The target is UDP-N-acetylmuramate:L-alanyl-gamma-D-glutamyl-meso-diaminopimelate ligase from Pseudomonadota, shown here as a sequence that may be a single domain of the enzyme.

Target sequence: MGCWSEQEQVGEQGHWQAKKLNADASQWEVLLDGEKVGEVKWALVGEHNMHNGLMAIAAARHVGVLPADAANALGSFINARRRLELRGEANGVTVYDDFAHHPTAILATLQALRGKVGGTARILAVLEPRSNTMKMGVCKDDLAPSLGRADEVFLLQPQHIPWQVAEVAEACVQPAHWSADVDTLAEMVVKTAHPGDHILVMSNGGFGGIHQKLLDKLAQKSGRG

Starting sequence of the binder, an 84-residue minibinder: SFKDLSEESKELFYKILGIAKDTLKDIDEYEDIEELIEDLKELKKSSGSASFVSFAFALGAYAFNHPDDFSEEKAEEILDEVFN

Computed backbone of the complex, before any changes:
């Protein structure tokens, strides 16, 4: 008996609605025939994503997944990689991992790290924009502002995508750098880093092993006061 | 296992997967298949019946990122590995 053993489909349809709980639709209620049956809180924004989530919840009901359970599963899946995870420390520099790559999530993660480390510590933000999921027009206008809580920004240029991270770097008010090569980007970060700095790596993937590359390179570095 | 689901339940799974592809086109998830399989195994441990949705979304994210490598046959092979 697996986690989705076949269930007899009930033929009932319903009037499915989503109701925003905030302006960017990152929090919303699921209504069935006017009754709240679930709630989604997730890192996605926009009414299109909300309506897609609603459709998935309605479809899952046909195989016996309760709307509240489906809503929680969607939220958990989308948010699973938003942890501000400590990856290590070398020569006074701390490296964190987070799966944020959407502007709202990036801002939230940077705010959380700023609260953790205080107002005087430097935060170096390292971002891997993924090639298939970002549209430069939408993300560019929001991406640079979302990085504003970092003291310095380092961007990987994804291969084979229609937009250039250089434009995001130019829009940042703080120093911002980019490279198409992960090793080169890691060298830039390590060259900038000082004891007491915090490096936040943001990606929903492996980022070419950059966390370990950073820790290894930081460990080899002569200390700087 | 997935192969034991009725045709109707499989159709609904792929409908949710298609919704996931459209929803997650702005989220680049799962660089390679090994990452997907490990995540599915973790989702299996923790999700109960709601894993139907989570699996469809994980596979949808993978499918969006790897359109030339993904098929229903591939999805079923992946799910069989996770459950067997």
């Amino acid at each position: 008996m697996g986690c989705w053993s076949e269930q007899e489909q009930v033929g009932e349809q319903g009037h499915w609605q989503a109701k925003k709980l905030n302006a960017d639709a990152s929090q919303w209620e699921v209504l069935l025939d006017g009754e709240k049956v679930g709630e989604v809180k997730w890192a996605l924004v926009g009414e299109h994503n909300m309506h897609n989530g609603l459709m998935a919840i309605a479809a899952a009901r046909h195989v016996g997944v309760l709307p509240a359970d489906a809503a929680n599963a969607l939220g958990s899946f989308i948010n699973a990689r938003r942890r501000l995870e400590l990856r290590g420390e070398a020569n006074g520099v701390t490296v964190y991992d987070d799966f944020a790559h959407h502007p709202t999530a990036i801002l939230a993660t940077l705010q959380a790290l700023r609260g953790k480390v205080g107002g005087t510590a430097r935060i170096l933000a390292v971002l891997e924009p993924r090639s298939n999921t970002m549209k430069m027009g939408v993300c560019k206008d929001d991406l640079a502002p979302s990085l504003g809580r970092a003291d310095e920004v380092f961007l990987l240029q994804p291969q084979h995508i229609p937009w250039q991270v250089a434009e995001v770097a130019e829009a940042c008010v703080q120093p911002a750098h980019w490279s198409a090569d992960v090793d080169t980007l890691a060298e830039m970060v390590v060259k900038t880093a000082h004891p007491g700095d915090h490096i936040l790596v943001m990606s929903n993937g492996g980022f070419g092993g950059i966390h370990q590359k950073l820790l290894d390179k930081l460990a080899q570095k002569s200390g700087r006061g | 296992s997935f192969k034991d689901l009725s045709e109707e339940s499989k159709e609904l799974f792929y409908k949710i997967l298609g919704i996931a592809k459209d929803t997650l086109k702005d989220i680049d998830e799962y660089e390679d298949i090994e990452e997907l399989i490990e995540d599915l195994k973790e989702l299996k441990k923790s999700s109960g019946s709601a894993s139907f949705v989570s699996f469809a979304f994980a596979l949808g994210a993978y499918a969006f990122n790897h359109p030339d490598d993904f098929s229903e046959e591939k999805a079923e092979e992946i799910l069989d590995e996770v459950f067997n």

The structures and the binding effects described below are all computed estimates, and only experiment could confirm them.

### Substitution S47Y

The first substitution, S47Y, replaces a small polar residue near the end of the binder's second helix. Ser47 makes no lasting contact with the target. If the binder is edited by S47Y, it is predicted to bind the target much less strongly, so the starting design remains the working design. The loss comes despite new contacts: Tyr47 lies against target Ala73 and Ser76 and hydrogen-bonds to Ser76. Elsewhere, the backbone of binder Glu29 hydrogen-bonds to target Arg81, binder Tyr30 rests on Arg81, and the side chain of binder Ser54 hydrogen-bonds to the backbone of Ala73. The binder also shifts on the target, and a plausible reading is that the bulky ring forces this less favourable placement.

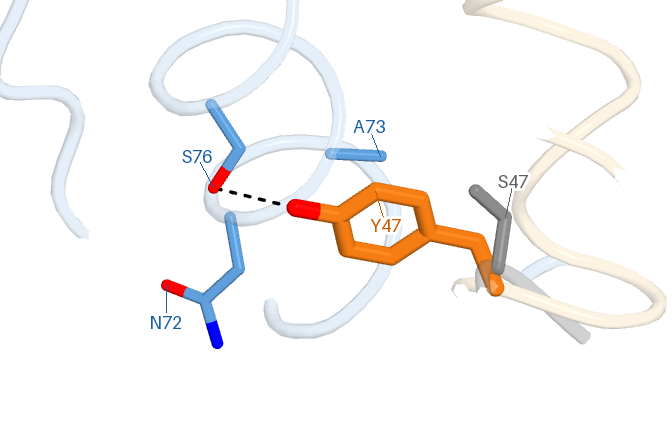
S47Y, with the old side chain in gray, the new one in orange and target residues Asn72, Ala73 and Ser76 in blue. Each close-up shows one of several predicted models, with close polar atoms joined by dashes; only those that persist from model to model count as bonds in the text.

### Substitution S49P

S49P lies in the loop leading into the binder's third helix. Ser49 only grazes target Val65. For the S49P variant, the predicted binding affinity improves, and the substitution is carried forward. Pro49 touches Val65 as lightly as serine did, although the binder as a whole settles in a shifted position. The direct contacts therefore do not account for the gain. Proline restricts the backbone, so a stiffer loop is one possible explanation.

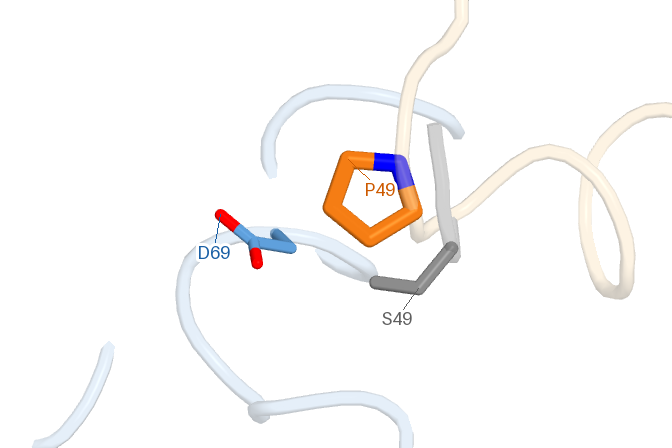
S49P, drawn with target residue Asp69.

### Substitution K25H

K25H alters the loop that follows the binder's first helix. Lys25 has no lasting contact with the target. The K25H variant shows much reduced predicted binding to the target, and the working design keeps its lysine. No reliable placement is predicted for the variant, so no contacts can be assigned to His25. Nor do the contacts of Lys25 explain why its replacement should cost so much.

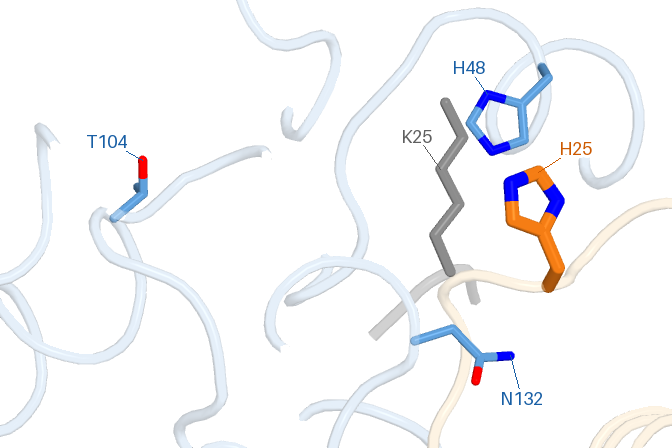
K25H, drawn with target residues His48, Thr104 and Asn132.

### Substitution T23Y

T23Y falls near the end of the binder's first helix, where Thr23 hydrogen-bonds to target Asn52. As a result of T23Y, much of the predicted affinity toward the target is lost, and the threonine is retained. The model gives no dependable position for the variant on the target. Tyrosine keeps a hydroxyl group but is far larger than threonine, so size is the likelier obstacle.

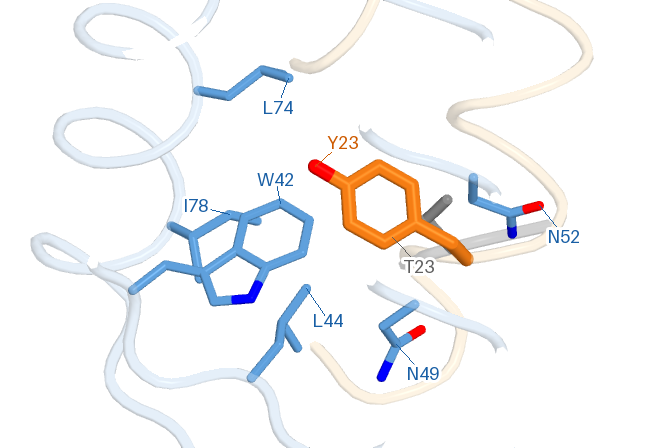
T23Y, drawn with target residues Trp42, Leu44, Asn49, Asn52, Leu74 and Ile78.

### Substitution D28A

D28A removes an acidic side chain from the loop between the binder's first two helices. Asp28 lightly touches target His101 and Asn204. If the working design is edited by D28A, it is expected to bind the target much less strongly, and the change is not kept. Ala28 retains only the light contact with Asn204. The binder shifts: Thr23 now meets target Asn49, while Tyr30 loses a hydrogen bond to target Arg81. The missing charge and the lost contacts around this loop plausibly contribute together.

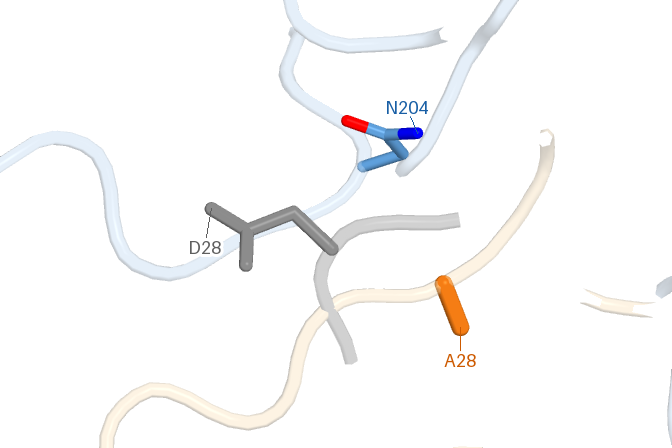
D28A, drawn with target residue Asn204.

### Substitution I16T

I16T affects the middle of the binder's first helix. Ile16 lies against three small target residues, Ala56, Ala59 and Ala60. For the I16T variant, the predicted binding affinity declines sharply, and isoleucine stays in the working design. Thr16 keeps only the contact with Ala56; the binder shifts, and its Phe52 moves against Ala60. The smaller, more polar threonine probably covers this nonpolar surface less well.

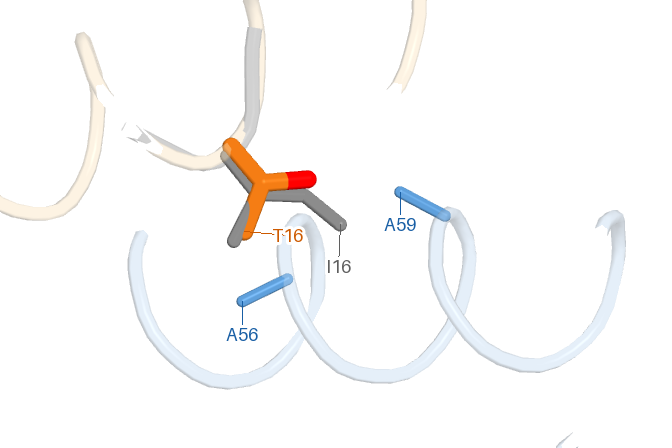
I16T, drawn with target residues Ala56 and Ala59.

### Substitution I16Q

I16Q tests the same position, again starting from Ile16 and its contacts with target Ala56, Ala59 and Ala60. The I16Q variant shows much reduced predicted binding to the target, and Ile16 is again retained. This time the model finds no trustworthy placement. Glutamine is longer than threonine but also polar, so both results are consistent with a need for a nonpolar side chain here.

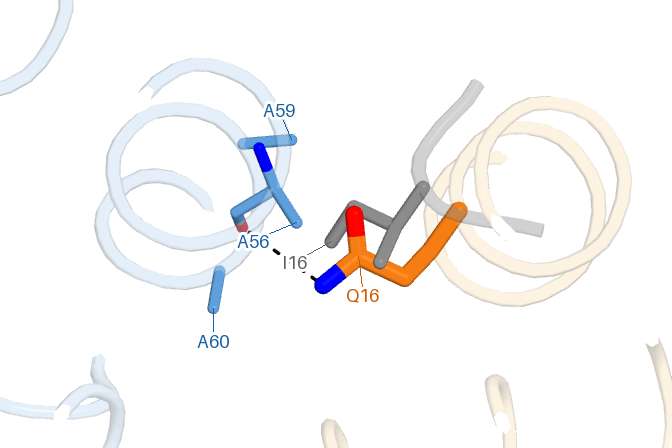
I16Q, drawn with target residues Ala56, Ala59 and Ala60.

### Substitution S9W

S9W introduces a large aromatic residue early in the binder's first helix, where Ser9 makes only slight contact with target Val63. As a result of S9W, predicted affinity toward the target is largely lost, and the serine remains. The variant has no well-defined predicted position on the target. Tryptophan's bulk is the likely difficulty at a point where a small residue sits close to the target.

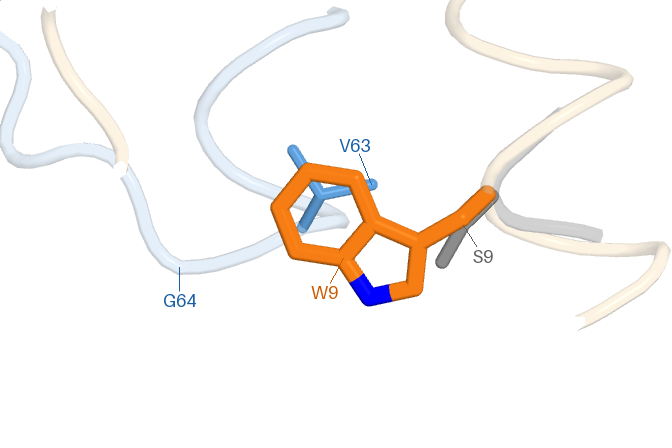
S9W, drawn with target residues Val63 and Gly64.

### Substitution D28E

D28E returns to the loop position that touches target His101 and Asn204, this time preserving the negative charge. If the working design is edited by D28E, it is predicted to bind the target much less strongly, so Asp28 stays. Glu28 in fact makes more contacts: its backbone hydrogen-bonds to His101, and the residue meets Ser131 and Thr133, with a further hydrogen bond to Thr133. Charge alone is evidently not enough in the model; the greater length of glutamate may disfavour it here.

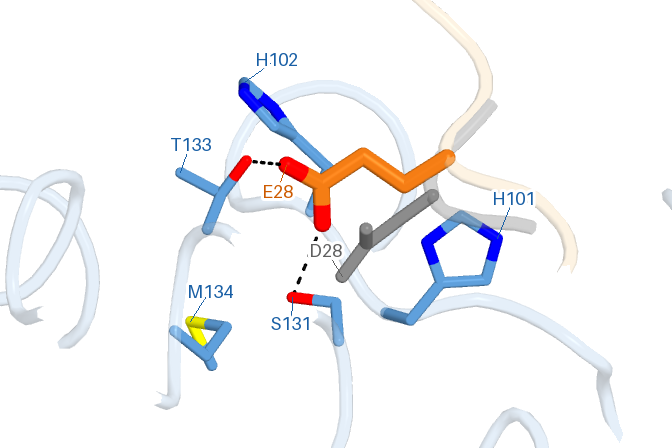
D28E, drawn with target residues His101, His102, Ser131, Thr133 and Met134.

### Substitution F57K

F57K places a charged residue in the binder's third helix. Phe57 lies against target Ala56, Leu74 and Phe77. For the F57K variant, the predicted binding affinity declines strongly, and phenylalanine is kept. No reliable placement emerges for the variant. The likely reason is that lysine brings a positive charge into a nonpolar environment that suits an aromatic ring.

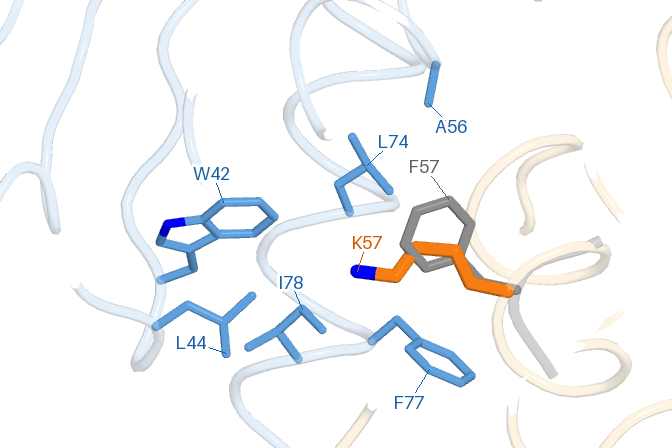
F57K, drawn with target residues Trp42, Leu44, Ala56, Leu74, Phe77 and Ile78.

### Substitution K25L

K25L revisits the loop lysine that has no lasting target contact, now replacing it with a nonpolar residue. The K25L variant shows much reduced predicted binding to the target, and Lys25 is retained. As with histidine, the model offers no dependable placement. Both replacements are shorter and reduce or remove the positive charge, which may matter, but the contacts themselves leave the effect unexplained.

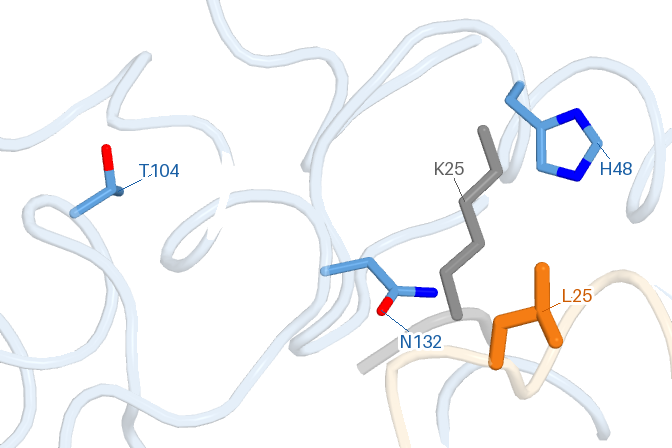
K25L, drawn with target residues His48, Thr104 and Asn132.

### Substitution L12I

L12I exchanges two nonpolar residues of equal size in the binder's first helix. Leu12 rests on target Ala59, His62 and Val63. As a result of L12I, predicted affinity toward the target is gained, and the working design now carries Ile12 alongside Pro49. Ile12 meets the same three residues, while the binder shifts somewhat. The contact pattern does not explain the gain; a better fit of the differently branched side chain is only a possibility.

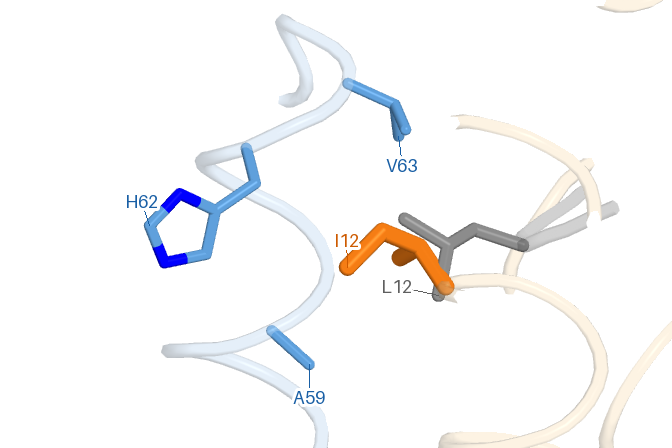
L12I, drawn with target residues Ala59, His62 and Val63.

### Substitution I27F

I27F changes the loop after the binder's first helix, where Ile27 lightly touches target Ile78 and Arg81. If the working design is edited by I27F, it is predicted to bind the target more strongly, and Phe27 joins Pro49 and Ile12. The new ring lies firmly against Ile78 and Arg81 and also reaches Leu44, in a slightly shifted complex. The larger nonpolar surface of phenylalanine is the probable source of the gain.

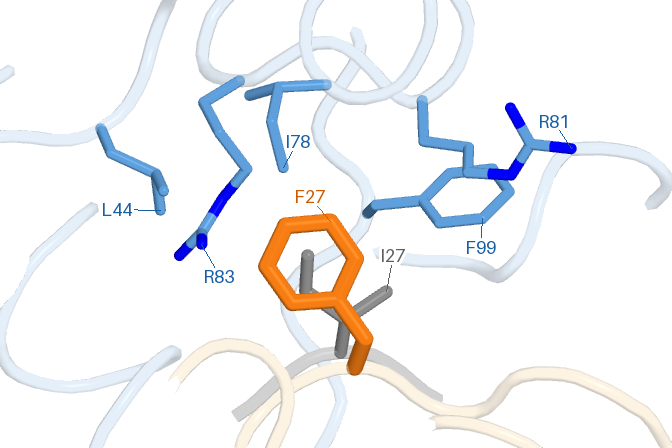
I27F, drawn with target residues Leu44, Ile78, Arg81, Arg83 and Phe99.

### Substitution Y30W

Y30W enlarges an aromatic residue in the loop before the binder's second helix. Tyr30 makes light contact with target Phe77 and Arg81. For the Y30W variant, the predicted binding affinity declines markedly, and tyrosine stays. Trp30 touches only Arg81, and lightly; the binder shifts, and neighbouring Glu29 loses its own contact with Arg81. The larger ring system appears to disturb this part of the interface.

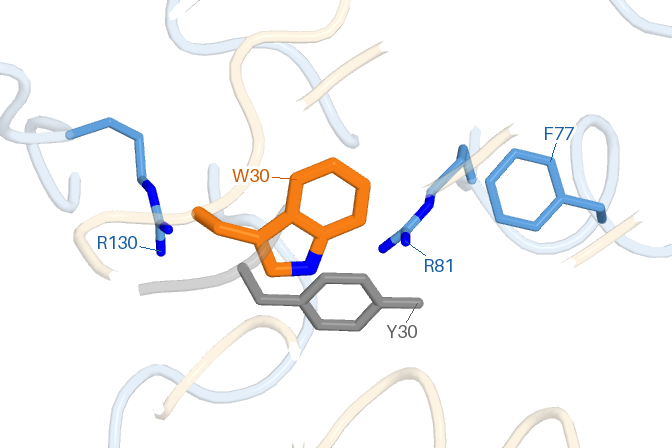
Y30W, drawn with target residues Phe77, Arg81 and Arg130.

### Substitution Y30F

Y30F keeps the ring of Tyr30, with its light contacts to target Phe77 and Arg81, but removes the hydroxyl group. The Y30F variant shows much reduced predicted binding to the target, and Tyr30 is again retained. Phe30 lies more closely against Arg81, and other binder residues gain contacts: Thr23 with Asn49, Leu24 with Leu44, and Phe27 with Phe99. Glu29, however, again loses Arg81. Since tryptophan also lacks tyrosine's hydroxyl, that group may be important here.

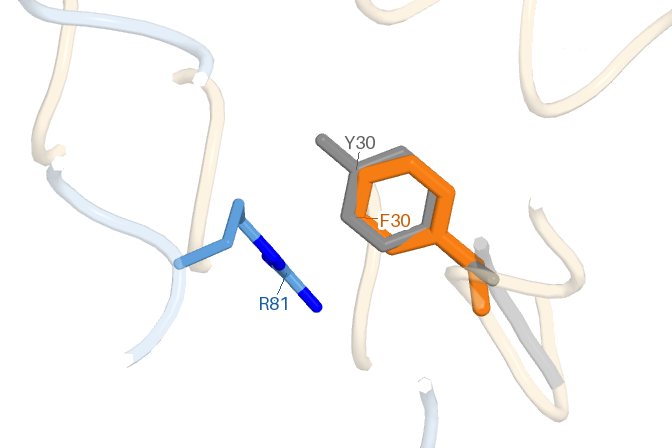
Y30F, drawn with target residue Arg81.

### Substitution K15E

K15E reverses the charge at a position in the binder's first helix where Lys15 slightly touches target Ala59. As a result of K15E, predicted affinity toward the target is neither gained nor lost to any clear degree, and the working design is left unchanged. Glu15 makes the same slight contact with Ala59. A small, uncharged neighbour such as alanine gives little reason to prefer either charge.

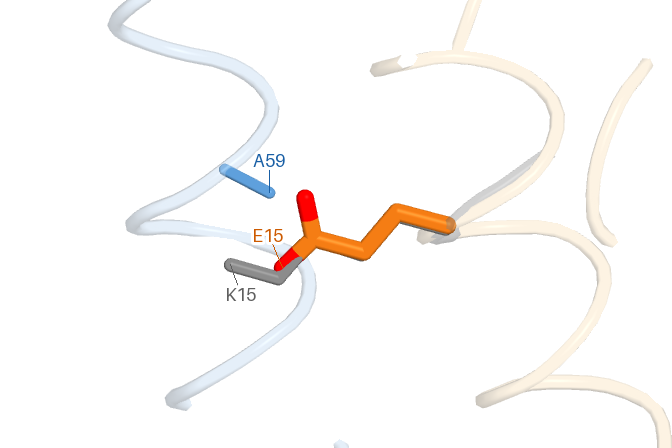
K15E, drawn with target residue Ala59.

### The final design and what the target favours

The best design overall is the working design carrying S49P, L12I and I27F, and its predicted binding is far stronger than that of the starting design.

Final sequence of the binder: SFKDLSEESKEIFYKILGIAKDTLKDFDEYEDIEELIEDLKELKKSSGPASFVSFAFALGAYAFNHPDDFSEEKAEEILDEVFN

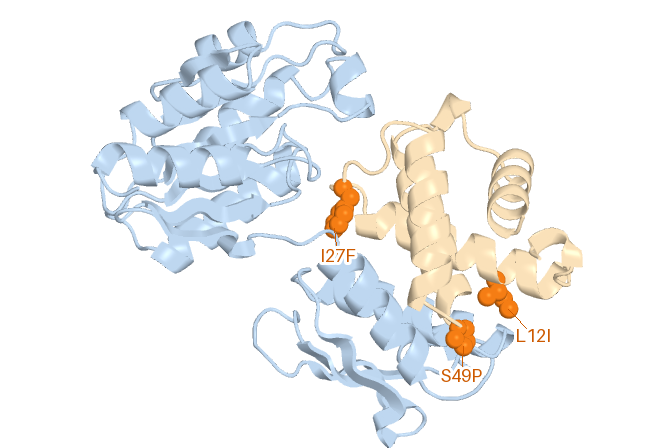
The whole final complex, with the target in pale blue, the binder in pale orange and the side chains that differ from the start as orange spheres.

The predictions favour a binder that presents a nonpolar face to this target. In the first helix, Ile12 and Ile16 cover target Ala56, Ala59, Ala60, His62 and Val63. Position 16 tolerates neither polar replacement tried, and isoleucine is preferred to leucine at position 12. In the third helix, Phe57 serves the nonpolar patch of Ala56, Leu74 and Phe77, where lysine is strongly disfavoured. At position 27, a large aromatic side chain is favoured against Leu44, Ile78 and Arg81.

The loop between the first two helices calls for more exact choices. Asp28 is preferred to both a shorter, uncharged residue and a longer acidic one, and Tyr30 to both other aromatics. Lys25 also appears necessary, for reasons its contacts do not reveal. Acidic Glu31 and Asp39 form predicted salt bridges with target Arg130 and Arg81; these suit the opposite charges, but neither position is tested by substitution.

Large aromatic residues are best avoided at positions 9, 23 and 47, where small side chains are favoured. Proline at position 49 is favourable, perhaps through the loop itself, while position 15 accepts either charge. Added contacts are no reliable guide on their own: S47Y, D28E and Y30F all gain some, yet all are predicted to bind much less strongly.